The surface covered by this binder combined a hydrophobic patch, a loop carrying an exposed glutamate, and a helix rich in acidic side chains. It belonged to a thioredoxin-dependent peroxiredoxin from Bacteroidota, and the binder was a nanobody. All structures and outcomes here were computed rather than measured, so real binding may differ.

Target sequence: MKTIQITLFALSFCLTGLGLQAQNMTSGMKDTEHNMAVAPALPQDISPLLTGEKVPVIQLPDAGGKMQDVNALISSGPIVLVFYRGGWCPYCTRQLSGLQEAMEPLEKMGYRLLAISTDSPGKLSETLGKQSLEYTLLSDADLKVARAFGIAFQAPEGYHGFLPESSGGKNTGLLLPVPSVFILDREGVIRFEHINPDFRQRISPGLLIAVAGAIAKEDAM

Starting nanobody: QLQLVESGGGLVQPGGSLRLSCAASGFDIFWSSMAWVRQPHGKGLEYIATILQVSGLTWYSDSVKGRFTISRDNAKNTLYLQMNSLKPEDTAMYYCAKTIKIGPGKPNIRYKGQGTQVTVSS

Predicted starting complex, target first:
Amino acid sequence: MKTIQITLFALSFCLTGLGLQAQNMTSGMKDTEHNMAVAPALPQDISPLLTGEKVPVIQLPDAGGKMQDVNALISSGPIVLVFYRGGWCPYCTRQLSGLQEAMEPLEKMGYRLLAISTDSPGKLSETLGKQSLEYTLLSDADLKVARAFGIAFQAPEGYHGFLPESSGGKNTGLLLPVPSVFILDREGVIRFEHINPDFRQRISPGLLIAVAGAIAKEDAM
Amino acid sequence: QLQLVESGGGLVQPGGSLRLSCAASGFDIFWSSMAWVRQPHGKGLEYIATILQVSGLTWYSDSVKGRFTISRDNAKNTLYLQMNSLKPEDTAMYYCAKTIKIGPGKPNIRYKGQGTQVTVSS
Repeated sequence: MKTIQITLFALSFCLTGLGLQAQNMTSGMKDTEHNMAVAPALPQDISPLLTGEKVPVIQLPDAGGKMQDVNALISSGPIVLVFYRGGWCPYCTRQLSGLQEAMEPLEKMGYRLLAISTDSPGKLSETLGKQSLEYTLLSDADLKVARAFGIAFQAPEGYHGFLPESSGGKNTGLLLPVPSVFILDREGVIRFEHINPDFRQRISPGLLIAVAGAIAKEDAM
Repeated sequence: QLQLVESGGGLVQPGGSLRLSCAASGFDIFWSSMAWVRQPHGKGLEYIATILQVSGLTWYSDSVKGRFTISRDNAKNTLYLQMNSLKPEDTAMYYCAKTIKIGPGKPNIRYKGQGTQVTVSS
């Protein structure tokens, strides 16, 4: 028998009642079922933060292992924030090289470029050296930030063999981020997002520069 | 209106030490990949040390590794090169540079100062 008929108990629990009740003790048992840690199985089922929302806490180690407070860094200028899967992903490494070419136009508009992945700091250092990148890579190896952005999903089985090593042992949940680009203003508000569940699709450097420029023009008005 | 002003060069005996400074203005060195490059008389530019934006990760050429240290003071917007165990081969004009690429390869120098001469003479 199901308790629904009291619907909403809600009613009581909604529904309240009255002496016979006992129940809702509320107990914490339901809280464990609402564990926000469970990421969706498919990338198209994610629930990302939307434009107009303020970003959560972002405190992540850089490639040298030093913790960076991105929320504090935002005050130095608007941020282009990129989530990519890791240096092991060829679509990601092509994107990272294209972003290197976009740095000068973005910097001229006042933007700072930060890229976040599941890789450990040591793996980030390898990517920096192999691709000669000049912007900042950050390690979200346990995906806490990707989960707070609503872009994490369960990695397909084919990734399970290497994600523990590439993350330095921290990706125990075996998660991946959907590749995403966010443009943040100096208040940490999302002004633009490009999120595609197909991991092969990435915003082109030219489109990113055009959007960043349009936003910068709006802010100067 | 970017400016890089090197100082601290001079004449020193082999085995000696010098500290070069580079005062930067018009941009924030914390958000910039920076380098020291040198040019021996009659030769091309040699990258000797680089420091990456934000993280401060460093690379050194084999010719100076273990003897030279690149560092920065972000509050003063100043880059440094500590040079120890100097050799006659270290004689060169030394430049502070803001780069587009980092590492031991041949990065593209966006901006370079006037240079400061270091002469190691026995």

Numbering ran sequentially along each chain, with no antibody scheme. In the starting model, the binder's F30 and W31 covered the patch around target L73, its S33, L52, Q53 and residues 99 to 101 surrounded target E134, and its K98 and R110 paired with the acidic helix.

The first variant carried V to H at position 54 and I to R at position 102; predicted affinity fell far below that of the start. V54 had rested against target Q68 and T136, while I102 only grazed the E134 loop. The variant could not be placed reliably, and either mutation could have been responsible.

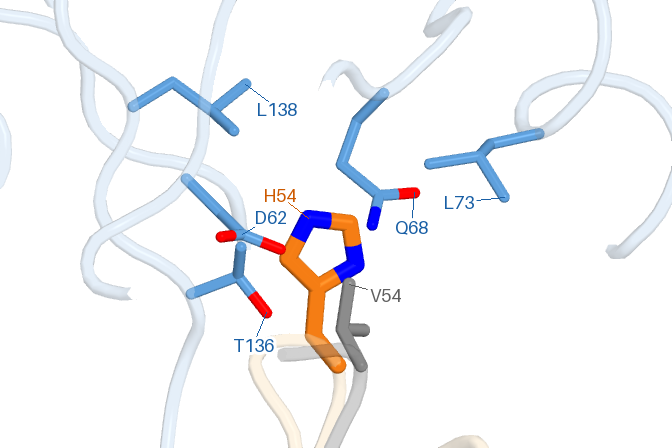
V to H at position 54, overlaid on the earlier pose near target Q68 and T136, with the old side chain gray, the new one orange and target residues blue. Dashes in these pictures mark polar contacts in a single prediction; some don't hold up in repeat predictions, and the text doesn't count them.

Pairing L to N at position 52 with V to H at position 54 was predicted to be strongly affinity-reducing. L52 had lain against target L128 and E134, and no credible complex remained. Histidine 54 was common to both losses, though a polar asparagine may also have been a poor substitute for leucine's hydrocarbon.

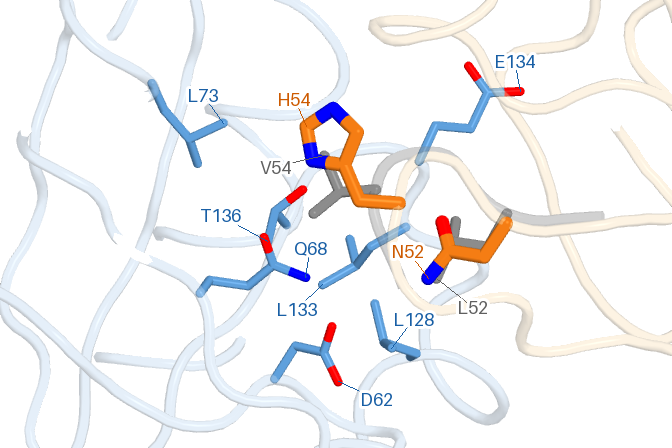
L to N at position 52 and V to H at position 54, overlaid near target L128, E134 and T136.

After S to R at position 33 and K to V at position 98, computed affinity was much lower, with no dependable pose. Valine could not keep K98's salt bridge to target E107. Arginine, despite its complementary charge, may have been too large for serine's place beside target E134.

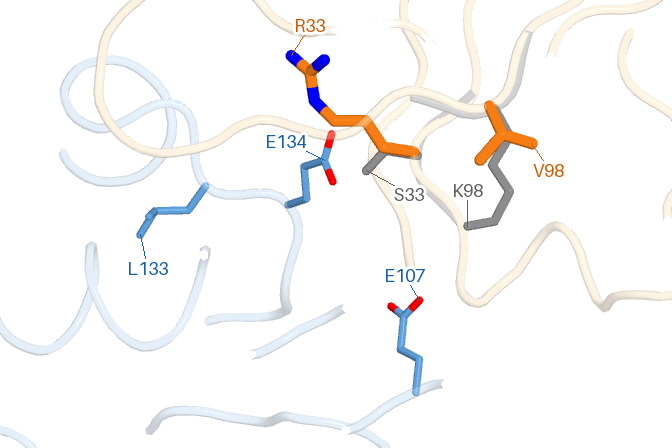
S to R at position 33 and K to V at position 98, overlaid near target E107 and E134.

The expectation for L to I at position 57 with G to N at position 105 was stronger binding, making this the best design so far. Isoleucine covered target A63 and G64 as leucine had, and position 105 made no lasting contact before or after. Binder S33 gained a hydrogen bond to target E134, which suggested an indirect effect.

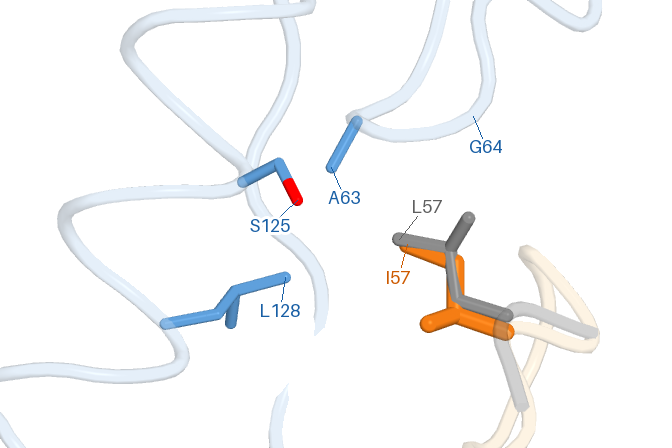
L to I at position 57, beside target A63 and G64.

Next came I to L at position 57, I to T at position 102 and R to S at position 110: modelled binding improved, and all were carried forward. The restored leucine kept the same partners, T102 newly brushed target E101, and S110 gave up arginine's salt bridge to target E104. These contacts did not explain the gain, but that bridge was evidently dispensable.

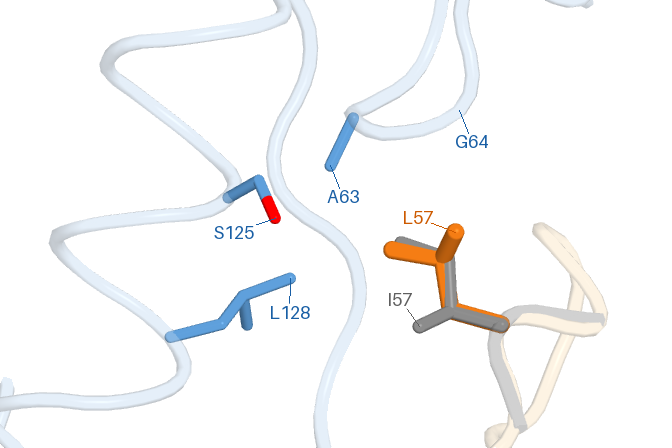
I to L at position 57, beside target A63 and G64.

A variant then combined F to Y at position 30, L to R at position 52 and K to F at position 101; predicted affinity dropped sharply against the best design so far. F30 had touched target L73, L52 had touched target E134, and K101 had lain along target S132 and E134, hydrogen-bonding to the latter through backbone. No trustworthy pose emerged, perhaps because bulkier residues crowded the loop.

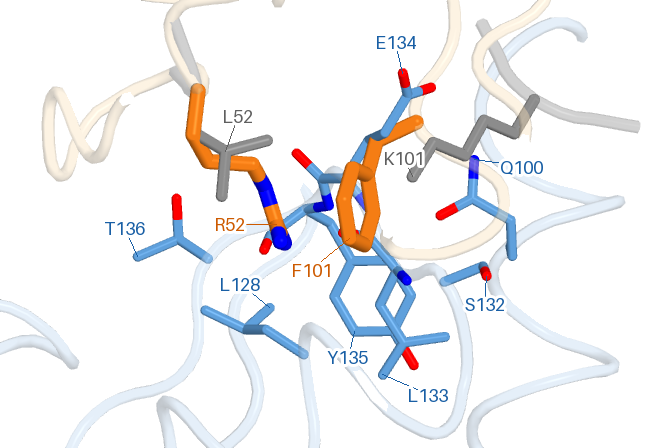
L to R at position 52 and K to F at position 101, overlaid near target L128, S132 and E134.

Together, S to H at position 33 and V to Y at position 54 were computed to reduce affinity severely, leaving the binder's placement uncertain. Rings replaced both the serine bonded to target E134 and the valine against target Q68 and T136, plausibly overfilling one or both sites.

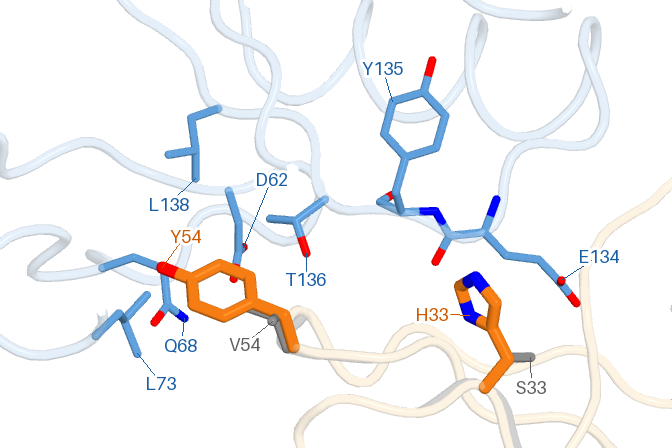
S to H at position 33 and V to Y at position 54, overlaid near target Q68, E134 and T136.

After L to I at position 52 and I to F at position 100, predicted affinity was far lower. Where leucine had pressed on target E134, I52 only skimmed it and L128. I100 had by now settled on target M103 and E104, but phenylalanine kept only E104. Both mutations preserved hydrophobicity, so shape probably mattered.

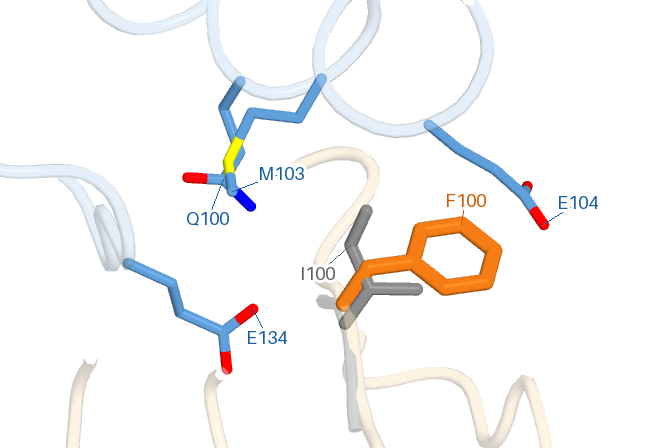
I to F at position 100, among target Q100, M103, E104 and E134.

The prediction for S to V at position 33 with N to K at position 108 was tighter binding, and this became the best design so far. Valine stayed against target E134 without serine's hydrogen bond. Binder position 108, previously free of steady contact, formed a salt bridge with target E104, although it also approached the target's own K108. Binder K101 traded packing on target S132 for a hydrogen bond, while binder Q53 lost contact with target Y135 and binder P104 lost its backbone bond to S132. The new charge pair may have outweighed the losses, but neither mutation was tested alone.

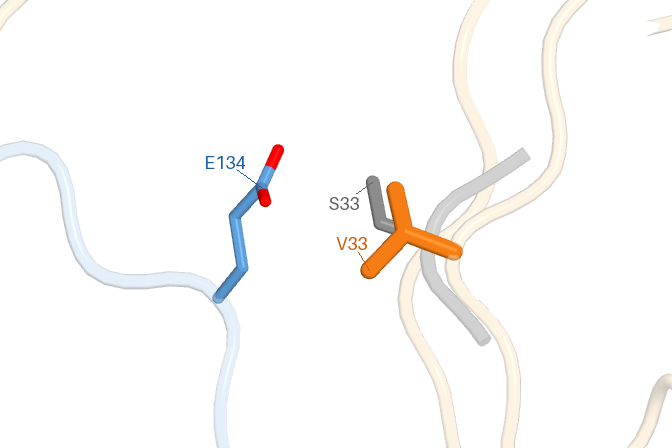
S to V at position 33, beside target E134.

For W to Y at position 31, Q to I at position 53 and P to H at position 104, modelled binding worsened greatly, with no convincing complex. W31 had spanned target L73, R112 and L114 and hydrogen-bonded to S76, a reach tyrosine may have lacked. Isoleucine's side chain could not replace Q53's hydrogen bond to target T136, while P104 had only grazed target S132.

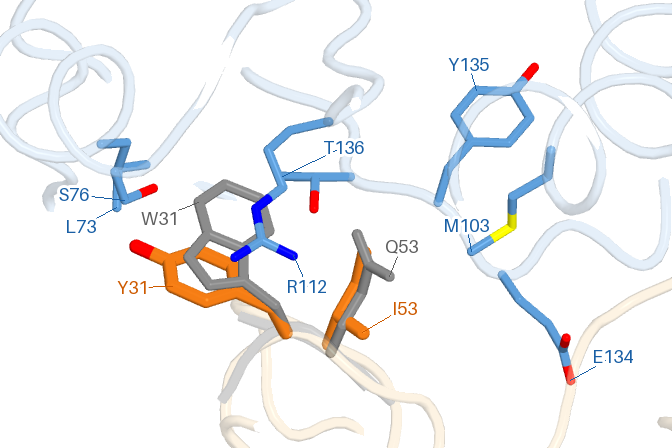
W to Y at position 31 and Q to I at position 53, overlaid near target L73, S76, R112 and T136.

Another variant carried L to F at position 52 and V to Y at position 54; computed affinity decreased steeply, and the pose was unresolved. Aromatic rings probably fitted poorly where smaller aliphatic side chains had met target E134, Q68 and T136.

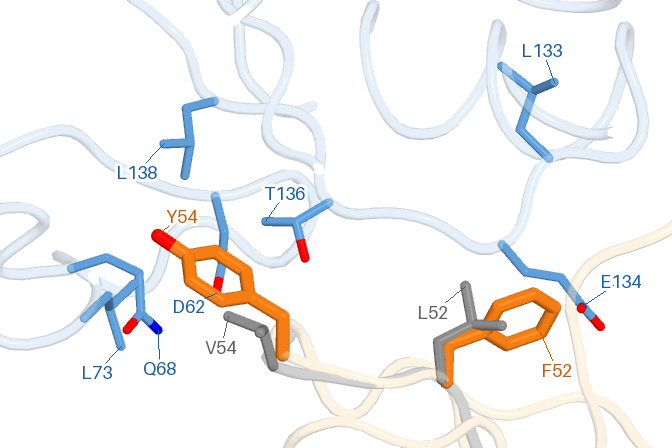
L to F at position 52 and V to Y at position 54, overlaid near target Q68, E134 and T136.

The combination of V to I at position 33, V to P at position 54 and L to Y at position 57 was predicted to be heavily affinity-reducing and gave no reliable pose. Proline may have distorted the binder loop facing target Q68 and T136, while the other mutations added bulk beside target E134, A63 and G64.

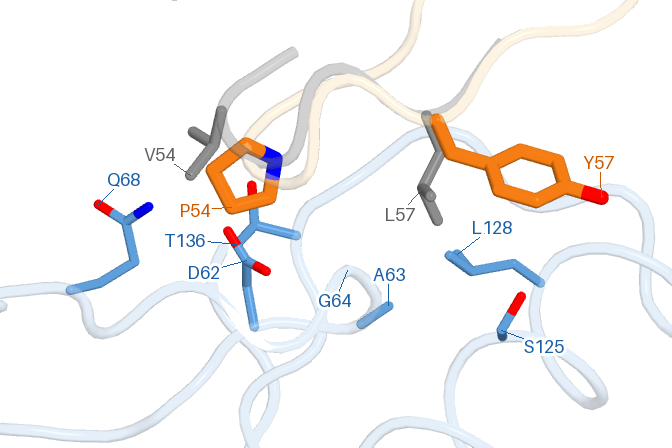
V to P at position 54 and L to Y at position 57, overlaid near target A63, G64, Q68 and T136.

After L to F at position 52 and I to V at position 100, expected affinity was much lower, and the binder found no clear placement. Phenylalanine again may have crowded target E134, while valine offered less hydrocarbon to target M103 and E104.

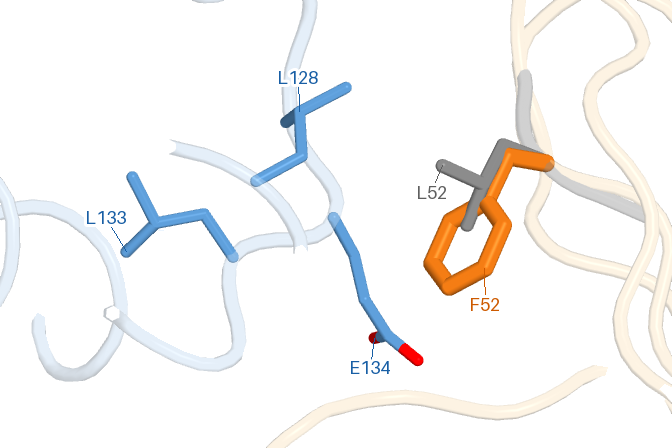
L to F at position 52, overlaid near target L128, L133 and E134.

The forecast for I to M at position 100 with S to D at position 110 was essentially unchanged binding, and neither was kept. Flexible methionine preserved the contacts with target M103 and E104. Aspartate put negative charge near target E104 and E107, where serine had only brushed E104. Regained packing of binder Q53 on target Y135 and binder K101 on target S132 may have offset that repulsion.

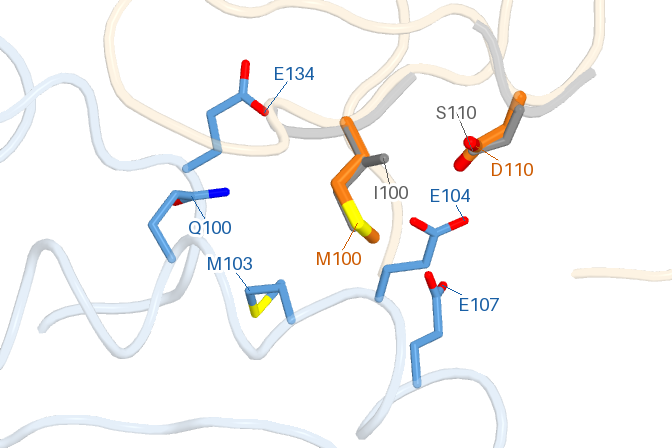
I to M at position 100 and S to D at position 110, beside target M103, E104 and E107.

With V to T at position 54, K to F at position 101 and T to I at position 102, predicted binding worsened drastically, leaving no dependable pose. Threonine kept valine's shape beside target Q68 and T136 but added polarity. K101 had engaged target Q100, S132 and E134, whereas T102 only skimmed the acidic helix. Isoleucine 102 had been tolerated earlier, so the other mutations were likelier causes.

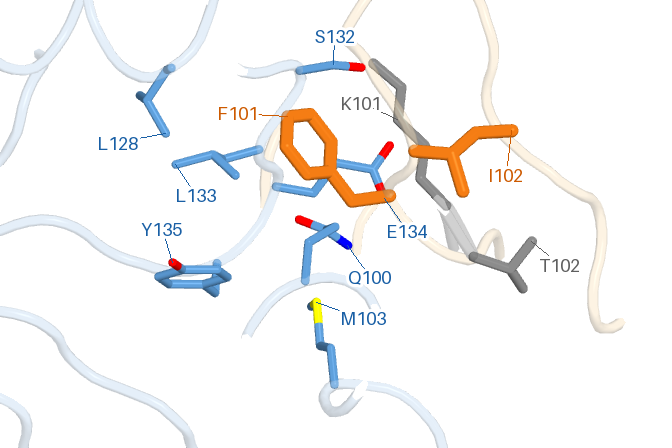
K to F at position 101 and T to I at position 102, overlaid near target Q100, S132 and E134.

A further variant carried V to L at position 54 and I to L at position 100; modelled affinity fell far below the best design so far, without a credible complex. Both original residues branched next to the backbone, and leucine's different shape may have spoiled the fit at target Q68 and T136, at M103 and E104, or at both sites.

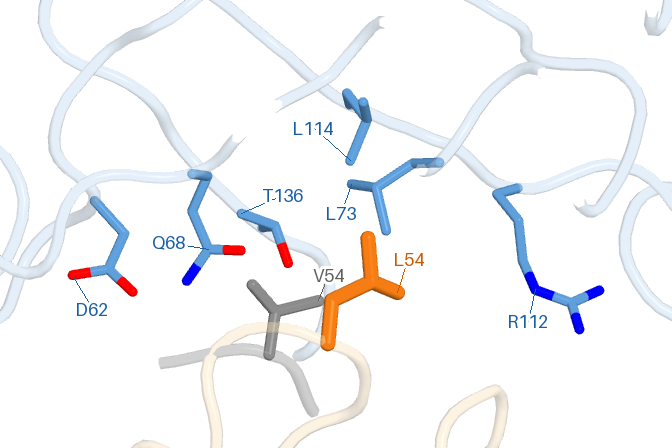
V to L at position 54, overlaid near target D62, Q68 and T136.

The best design overall was the variant that introduced V33 and K108 into the binder, and it also retained T102, N105 and S110. It was predicted to bind far better than the start, with a confidently modelled interface in which N105 made a backbone hydrogen bond to target S132.

Final nanobody: QLQLVESGGGLVQPGGSLRLSCAASGFDIFWSVMAWVRQPHGKGLEYIATILQVSGLTWYSDSVKGRFTISRDNAKNTLYLQMNSLKPEDTAMYYCAKTIKTGPNKPKISYKGQGTQVTVSS

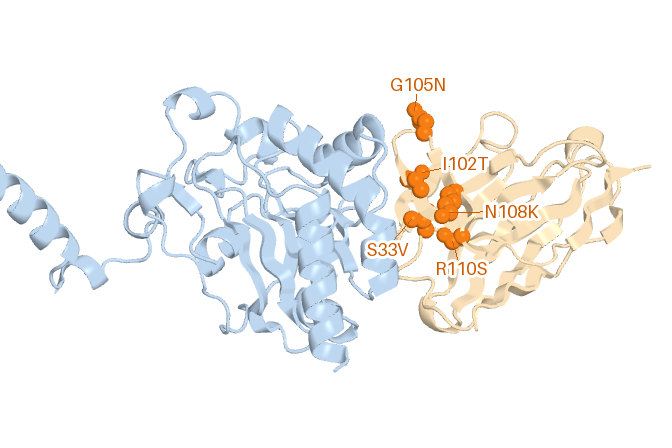
The whole final complex, with the target pale blue, the binder pale orange and side chains that differ from the start as orange spheres.

The predictions favored a binder with aromatic F30 and W31 over the target's L73 patch, compact V33 and L52 against target E134, and Q53 and K101 supplying hydrogen bonds around that loop. They favored valine at position 54, leucine or isoleucine at 57, and isoleucine or methionine at 100. Along the acidic helix, binder K98 and K108 supplied the positive charge for target E107 and E104, and arginine at 110 was unnecessary. Because mutations always came in groups, individual blame remained an inference, but every variant that altered L52 or V54 fared far worse. The changes to avoid were replacements at those positions, even conservative ones, and large side chains crowded around target E134.